# Tuning a minibinder against ribonuclease VapC

The target is the bacterial ribonuclease VapC.

Target sequence: MALRLSLDTSFLIDLQRERLKSERDGPAHRFLRRHADAELFLSTVALGEFAEGFADTEDAIVRAVREQHTLVAIDEATALTYAGILRRLRRSGRLIGTNDLWIGVSSLTHGLAVVTANPEHFRRIDGLHVIAHREQGP

Starting binder sequence: MSEEERARKEAAKEEALAALDRFVEENGIDDPVEYEGARAYIEAFLRPGERLLLAINLPDIFKDPELFDELMKIINKILGV

Folding the sequences together gives this model.
Amino acid sequence: MALRLSLDTSFLIDLQRERLKSERDGPAHRFLRRHADAELFLSTVALGEFAEGFADTEDAIVRAVREQHTLVAIDEATALTYAGILRRLRRSGRLIGTNDLWIGVSSLTHGLAVVTANPEHFRRIDGLHVIAHREQGP
Amino acid sequence: MSEEERARKEAAKEEALAALDRFVEENGIDDPVEYEGARAYIEAFLRPGERLLLAINLPDIFKDPELFDELMKIINKILGV
Repeated sequence: MALRLSLDTSFLIDLQRERLKSERDGPAHRFLRRHADAELFLSTVALGEFAEGFADTEDAIVRAVREQHTLVAIDEATALTYAGILRRLRRSGRLIGTNDLWIGVSSLTHGLAVVTANPEHFRRIDGLHVIAHREQGP
Repeated sequence: MSEEERARKEAAKEEALAALDRFVEENGIDDPVEYEGARAYIEAFLRPGERLLLAINLPDIFKDPELFDELMKIINKILGV
């Protein structure tokens, strides 16, 4: 059964950087080759973060990213789960960045594994399946 | 996937391949790298990870960005992307 993957902003940035440098064997490219059949999902928060780096949101790369994923918006279940997790993280002194938390909680509530260059913060979210694409073998 | 869904997806792929052939002929695209890149994208229709990888790299292959944009609009509409 194919994995259901939520691609974090850092993954998309790695993919773009590898493209711009013609490094078609970088970790992000290798990850997609290994997971050619994976179903791809993208939080609208991650889309916004990625697109912000472009002069025009109609850039061919932004359009490609939008078109190749099932977009995941913040629904009511995600918002309420976010509140509970944020409260627990604050009490334990383990806060993570706001956008990372939205991306991680959206992935959790939709049963998706998050793929990221920055696994440490996402791993603070109990129950979330975290894949660190930079730590995958050749 | 049902037999009916598979048949519909295969028909969409065949339609997209035919559209690619018409587009390259009508626009005088004779670079085999451009053609094979677009063809590979269509062939990866049912493999979303591979399709993303191809989609992100295709703009680097095409010499004319406006033709690329036009082609991708046609293909993605047919494929339901």

Every structure and binding effect here is a computed prediction, and none is an experimental measurement.

## 1. Position 49

With tyrosine in place of the binder's Gly49, does it attach to the target better than before?

Prediction: No, it attaches far less well, and the starting design remains the current lead.

Gly49, in the binder's third helix, makes a backbone hydrogen bond with Ala36 in a target loop. The variant has no reliable modelled pose. Such a close approach probably leaves no room for a large ring.

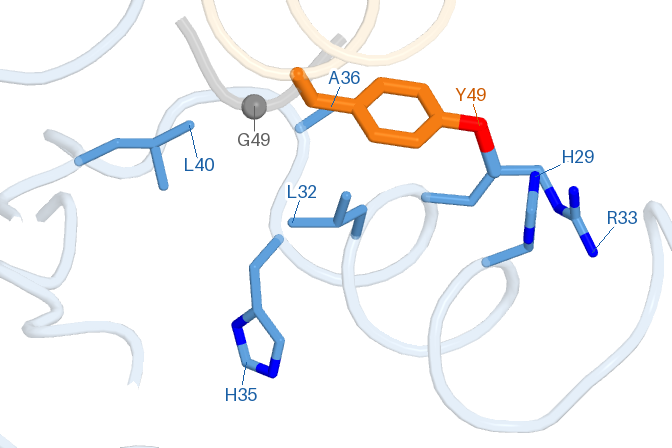
Tyrosine in place of Gly49 near target Leu32, Ala36 and Leu40, with the old side chain gray, the new one orange and target residues blue. Here and below, any dashes link polar atoms that lie close in one sampled model; the text counts only contacts that most of the models share.

## 2. Positions 50, 51 and 52

Would a binder with proline in place of Glu50, glutamine in place of Arg51 and isoleucine in place of Leu52 outcompete the current lead?

Prediction: No, it would plausibly lose by a wide margin.

In the lead, Glu50's backbone bonds to target Ala36, Arg51 bonds to target Gln68, and Leu52 nestles among target Leu15, Leu32 and Leu40. The variant finds no convincing placement. Proline lacks a backbone amide hydrogen and isoleucine branches near the backbone, so either could disturb this helix, but no single change can be blamed.

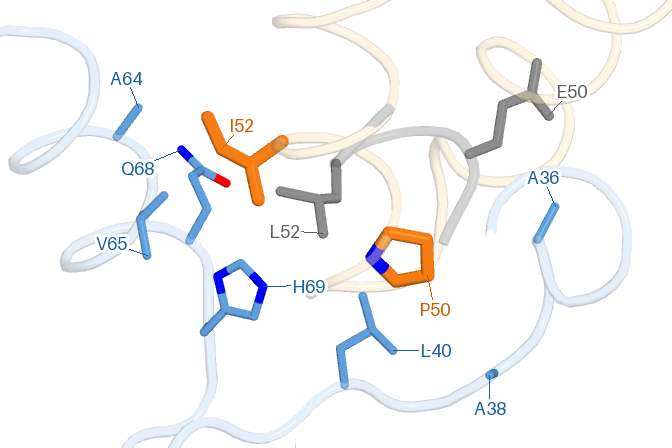
Isoleucine in place of Leu52 and proline in place of Glu50, with target Ala36, Leu40 and Gln68.

## 3. Position 69

Does proline in place of the binder's Asp69 disrupt association with the target?

Prediction: No, association is about the same, and the lead stands.

Asp69, in the fourth helix, forms a salt bridge with target Arg63, while proline makes no lasting contact. That charge pair seems to contribute little.

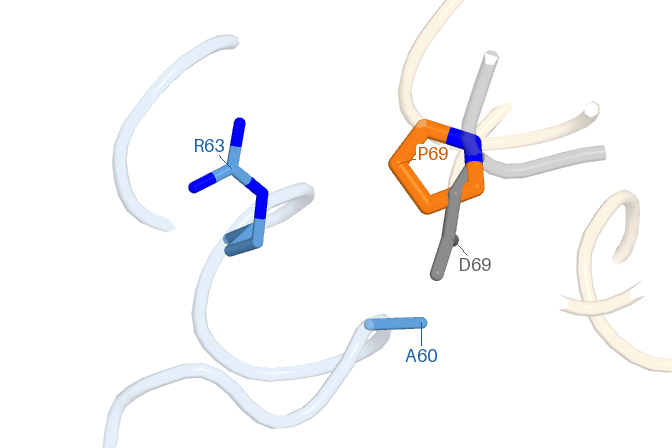
Proline in place of Asp69, with target Ala60 and Arg63.

## 4. Positions 53, 60 and 69

Any binding penalty from tyrosine in place of Leu53, phenylalanine in place of Asp60 and tyrosine in place of Asp69 on the binder?

Prediction: Yes, a large one.

Leu53 lies against target His29, Leu32 and Arg33, whereas tyrosine reaches only His29. The other rings rest on target Arg19 and Arg63 without the aspartates' salt bridges, although binder Glu66 now pairs with Arg63. Since Asp69 looks dispensable, positions 53 and 60 are the likelier culprits.

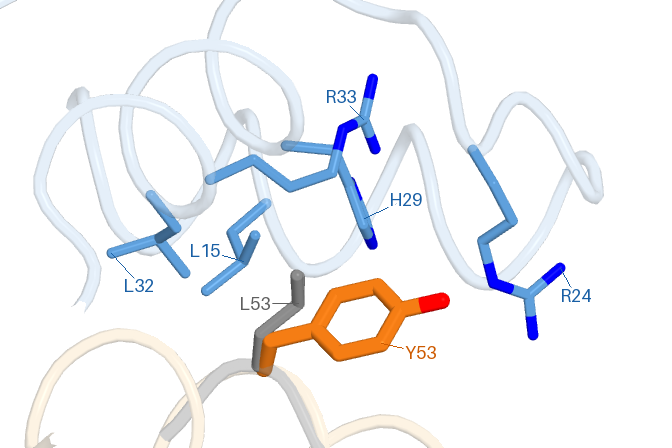
Tyrosine in place of Leu53, with target His29, Leu32 and Arg33.

## 5. Position 57

What does histidine in place of the binder's Asn57 do to affinity?

Prediction: It raises it, and this variant becomes the current lead.

Asn57, in the third helix, hydrogen-bonds to target Arg24 and His29. Histidine keeps both bonds and also leans on target Arg19, as binder Ile56 now does. A few contacts fade, including Ile56's with target Ile61. The likely advantage is a ring that offers arginines a flat face while still making hydrogen bonds.

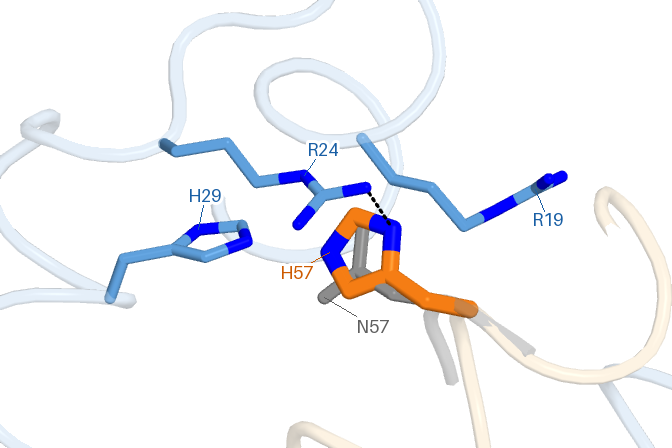
Histidine in place of Asn57, with target Arg19, Arg24 and His29.

## 6. Positions 53, 57 and 69

Does the binder attach better with phenylalanine in place of Leu53, glutamine in place of His57 and glutamate in place of Asp69?

Prediction: No, it attaches much less well.

Phenylalanine keeps target His29 but loses Leu32, as tyrosine did. Glutamine holds target Arg24 but lets go of Arg19 and His29. Glutamate preserves the bridge to target Arg63, so suspicion falls on the first two changes.

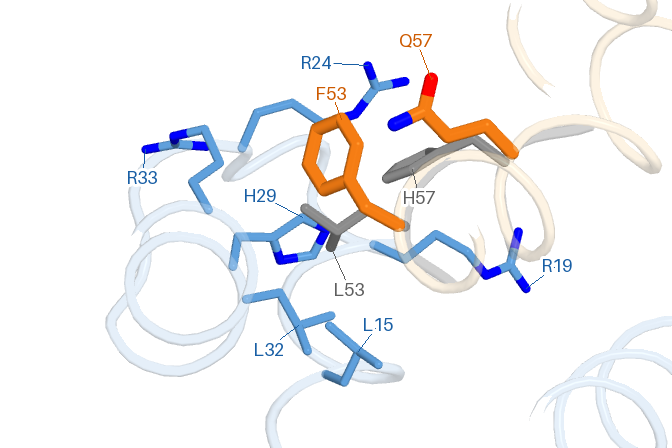
Glutamine in place of His57 and phenylalanine in place of Leu53, with target Arg19, Arg24, His29 and Leu32.

## 7. Positions 49 and 52

Would a binder with alanine in place of Gly49 and phenylalanine in place of Leu52 outcompete the current lead?

Prediction: Yes, plausibly it would, and both changes carry forward.

Alanine keeps the backbone bond to target Ala36, adds one to Ala38, and sets its methyl against Ala36 and Leu40. Phenylalanine retains leucine's partners (target Leu15, Leu32, Leu40, Gln68 and His69) and extends to Leu7, Leu12 and Val65. It appears to fill this greasy pocket more completely, though the two changes share the credit.

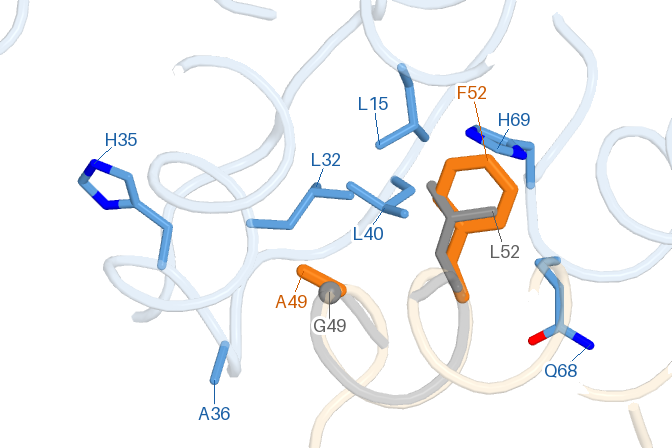
Phenylalanine in place of Leu52 and alanine in place of Gly49, with target Leu15, Leu32, Ala36 and Leu40.

## 8. Positions 50, 51 and 59

Do leucine in place of Glu50, methionine in place of Arg51 and alanine in place of Pro59 disrupt the binder's association?

Prediction: Yes, severely.

Leucine touches target Arg33 and Ala36, but the backbone bond from position 50 is gone. Methionine only grazes target Gln68, which loses its hydrogen bonds to both binder positions 51 and 41. Alanine keeps proline's contact with target Ala60 and adds Ile61. The added nonpolar contacts apparently cannot repay the missing bonds.

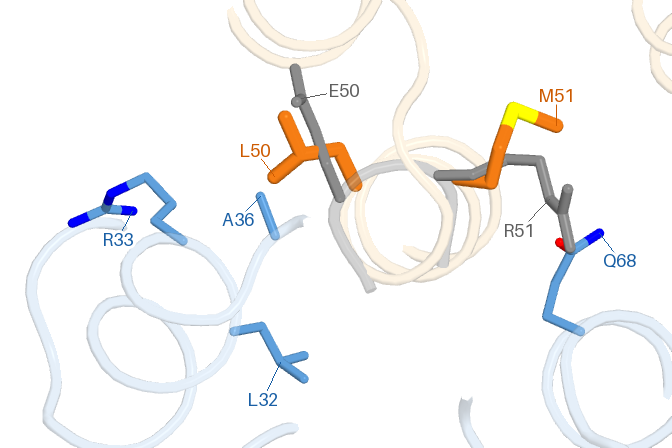
Leucine in place of Glu50 and methionine in place of Arg51, with target Arg33, Ala36 and Gln68.

## 9. Positions 51 and 59

Any binding penalty from lysine in place of the binder's Arg51 and glutamate in place of its Pro59?

Prediction: Yes, a heavy one.

Lysine still bonds to target Gln68, and glutamate adds a salt bridge with target Arg19 while staying against Ala60. Binder Phe52 slips off target Leu7, but the contacts do not explain so large a drop.

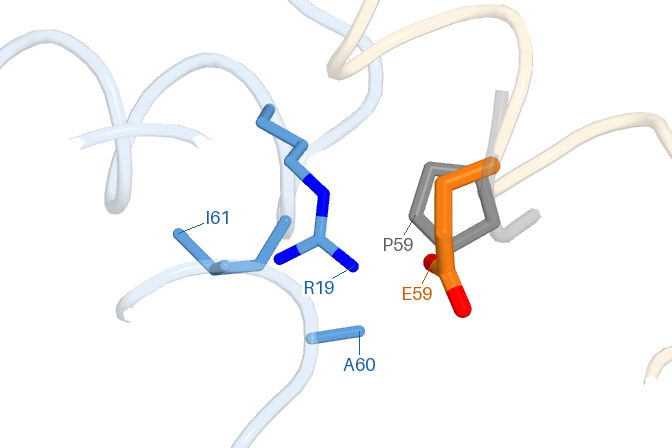
Glutamate in place of Pro59, with target Arg19, Ala60 and Ile61.

## 10. Positions 33, 45 and 46

What happens to affinity with glutamate in place of Val33, histidine in place of Phe45 and aspartate in place of Leu46 on the binder?

Prediction: It rises, and the variant takes over as the current lead.

Position 33 is in the second helix, and the others are in the following loop. None has a steady target contact beforehand, and afterward Asp46 merely brushes target Asp37. Contacts do not account for the gain. All three changes make nonpolar positions polar, which might suit the binder's own fold.

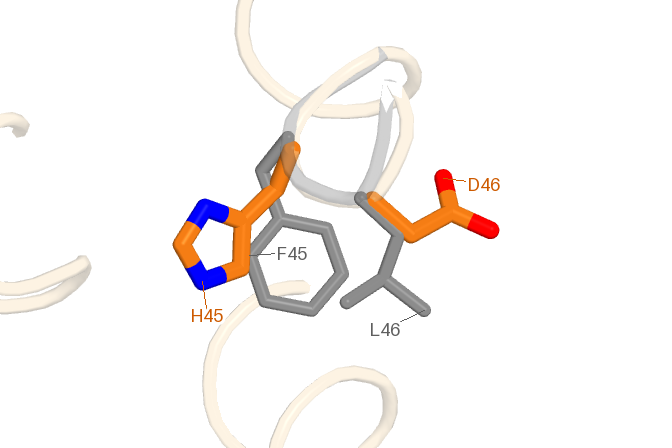
Aspartate in place of Leu46 and histidine in place of Phe45, with no target residue near enough to draw.

## 11. Positions 49, 53 and 57

With threonine in place of Ala49, tyrosine in place of Leu53 and glycine in place of His57, does the binder attach better?

Prediction: No, it attaches far more poorly.

No trustworthy pose emerges. Glycine cannot reproduce histidine's contacts with target Arg19, Arg24 and His29, while the larger side chains may crowd the area around target Leu32 and Ala36. Their effects cannot be separated.

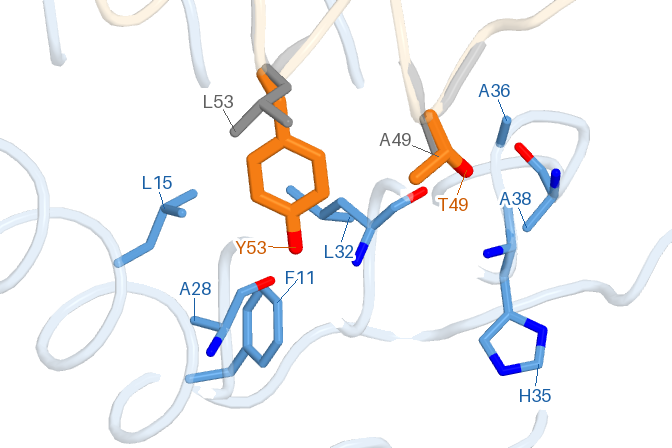
Threonine in place of Ala49 and tyrosine in place of Leu53, laid onto the earlier design's pose beside target Leu15, Leu32 and Ala36.

## 12. Positions 49 and 52

Would a binder with threonine in place of Ala49 and leucine in place of Phe52 outcompete the current lead?

Prediction: No, plausibly it would lose.

Threonine adds hydrogen bonds to the target backbone at Leu32, His35 and Ala36, but binder Glu50 loses its own bond to Ala36. Leucine withdraws from target Leu7, Leu12, Leu15 and Val65. The emptier pocket may outweigh the new bonds.

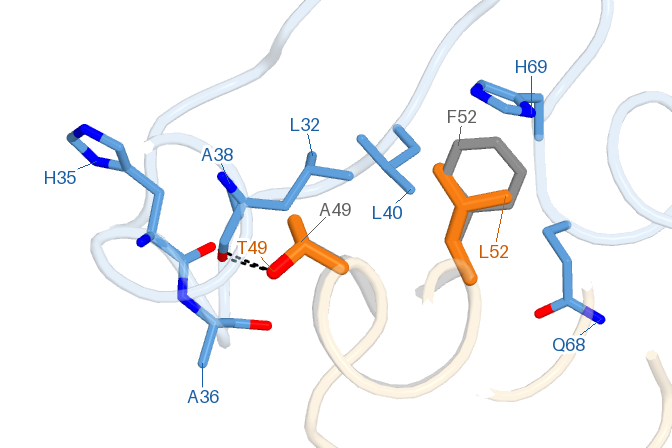
Leucine in place of Phe52 and threonine in place of Ala49, with target Leu32, His35, Ala36 and Leu40.

## 13. Positions 41 and 57

Does glutamine in place of both Tyr41 and His57 disrupt the binder's association?

Prediction: Yes, strongly.

Tyr41, in the second helix, hydrogen-bonds to target Gln68, which the shorter glutamine hardly reaches. At position 57, glutamine rests on target Arg24 without histidine's hydrogen bonds or its Arg19 contact. Weakening two polar anchors together probably explains the fall.

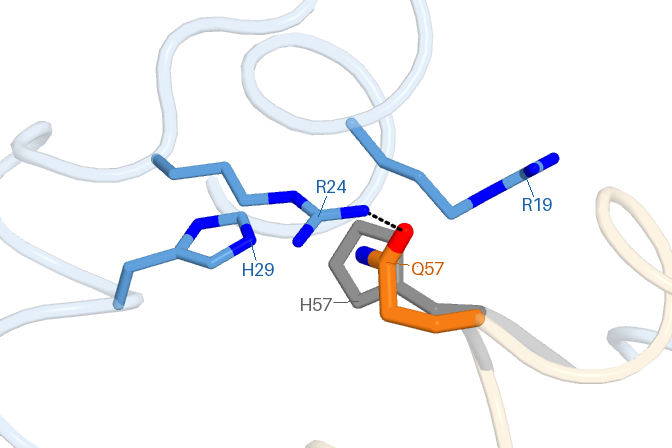
Glutamine in place of His57, with target Arg19, Arg24 and His29.

## 14. Positions 48 and 53

Any binding penalty from glycine in place of the binder's Pro48 and serine in place of its Leu53?

Prediction: Yes, a steep one.

Pro48 sits against target Asp37 and Ala38 at the start of the third helix, and Leu53 covers target His29, Leu32 and Arg33. The variant's position is too uncertain to read contacts from. Both changes strip away nonpolar surface, and glycine may also loosen the helix.

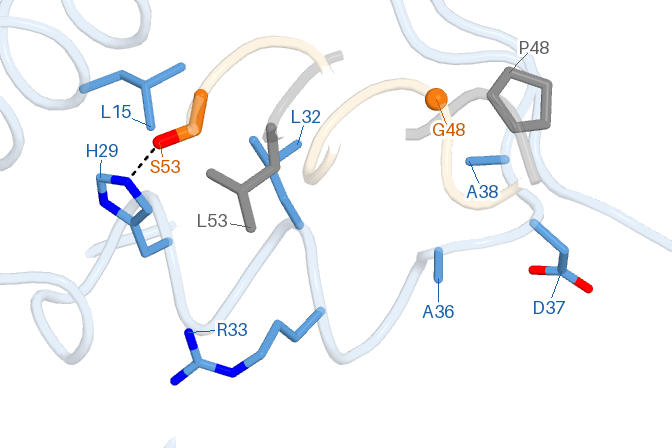
Serine in place of Leu53 and glycine in place of Pro48, with target His29, Leu32, Asp37 and Ala38.

## 15. Positions 48, 55 and 69

What do tyrosine in place of Pro48, leucine in place of Ala55 and glutamate in place of Asp69 do to the binder's affinity?

Prediction: They reduce it sharply.

Again there is no dependable pose. Pro48 and Ala55 are compact residues lying against target loops, the latter at Gln68, so extra bulk may push the helix away. Glutamate is the mildest suspect, since it preserved the bridge to target Arg63 in step 6.

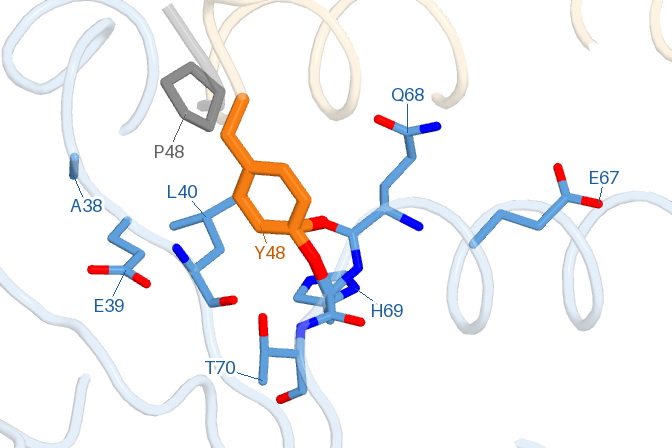
Tyrosine in place of Pro48, with target Ala38, Glu39, Leu40 and Gln68.

## 16. Position 50

Does the binder attach better with methionine in place of Glu50?

Prediction: No, about as before, so the lead is unchanged.

Methionine keeps both the packing and the backbone bond with target Ala36, and adds a contact with target Arg33. The backbone seems to matter more here than the charge.

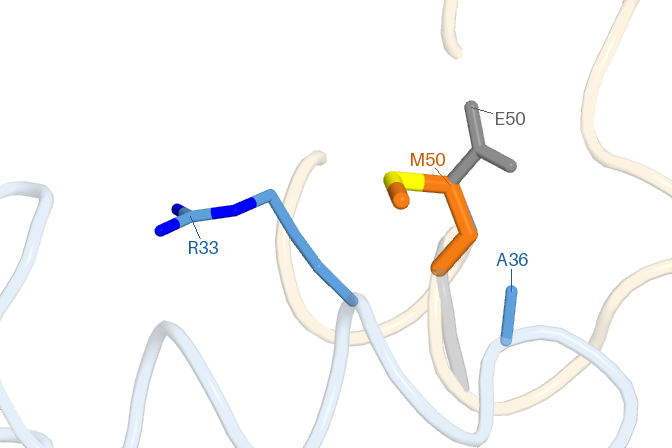
Methionine in place of Glu50, with target Arg33 and Ala36.

## 17. Positions 49 and 56

Would a binder with glutamine in place of Ala49 and phenylalanine in place of Ile56 outcompete the current lead?

Prediction: No, it would plausibly fall far behind.

Glutamine's side chain bonds to the target backbone at His35 and Ala38, but alanine's backbone bond to Ala36 disappears. Phenylalanine keeps isoleucine's partners, target Leu15 and Arg19, and adds Gln16, Ile61 and Val65. Meanwhile binder Arg47 and Pro48 leave the target loop, suggesting that the added bulk pries this end away.

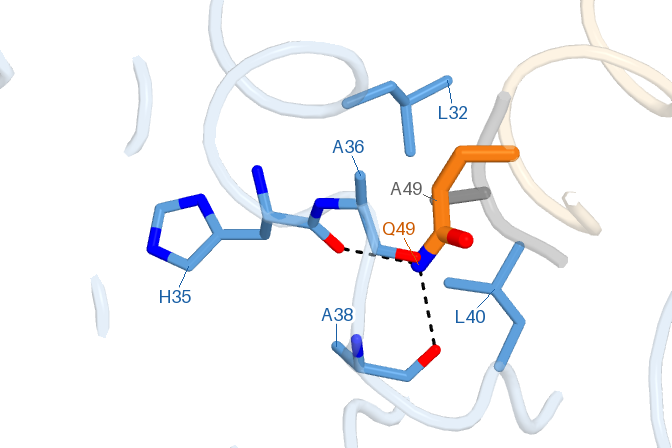
Glutamine in place of Ala49, with target Leu32, His35, Ala36, Ala38 and Leu40.

## 18. Positions 49 and 56

Do valine in place of Ala49 and leucine in place of Ile56 disrupt the binder's association?

Prediction: Yes, association weakens.

Valine gains contacts with target Leu32 and Ala38 but loses the backbone bond to Ala36. Leucine keeps target Leu15 and Arg19 and adds Ile61. Binder Arg47 and Pro48 again lift off the loop, hinting that even valine is too large, though it is not tested alone.

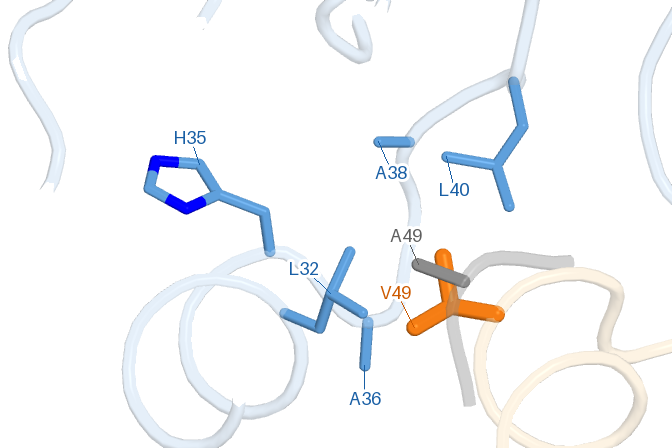
Valine in place of Ala49, with target Leu32, Ala36, Ala38 and Leu40.

## The overall best design

The best design comes from step 10 and is predicted to bind far better than the start, with a confidently modelled interface. It carries Glu33, His45, Asp46, Ala49, Phe52 and His57.

Final binder sequence: MSEEERARKEAAKEEALAALDRFVEENGIDDPEEYEGARAYIEAHDRPAERFLLAIHLPDIFKDPELFDELMKIINKILGV

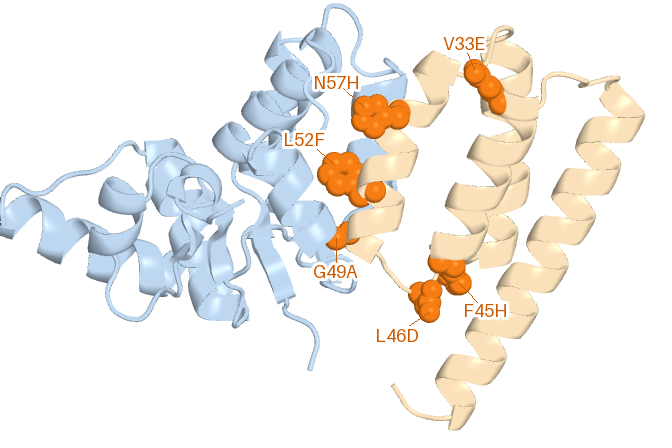
The final complex, with the target pale blue, the binder pale orange and side chains that differ from the start as orange spheres.

## What VapC wants from a binder

The predictions favor an interface carried by the binder's third helix. Phenylalanine at 52 fills the pocket lined by target Leu7, Leu12, Leu15, Leu32, Leu40 and Val65, flanked by leucine at 53 and isoleucine at 56. Alanine at 49, following Pro48, lets the backbone at 49 and 50 bond to target Ala36. Histidine at 57 suits target Arg19, Arg24 and His29, and is the only gain traced to a single change.

The favored designs also keep Tyr41 and Arg51 bonded to target Gln68, Asp60 paired with target Arg19, and the compact Ala55 and Pro59, though these are only varied in combination. Polar residues at 33, 45 and 46 help as a group. Position 50 tolerates methionine, and position 69 can give up its salt bridge.

The predictions argue against anything larger than alanine at 49, aromatic rings or serine at 53, and replacing Pro48 or His57, with most of that evidence coming from combined changes. Above all, they disfavor extra contacts gained at the expense of the close backbone fit against the target's Ala36 loop.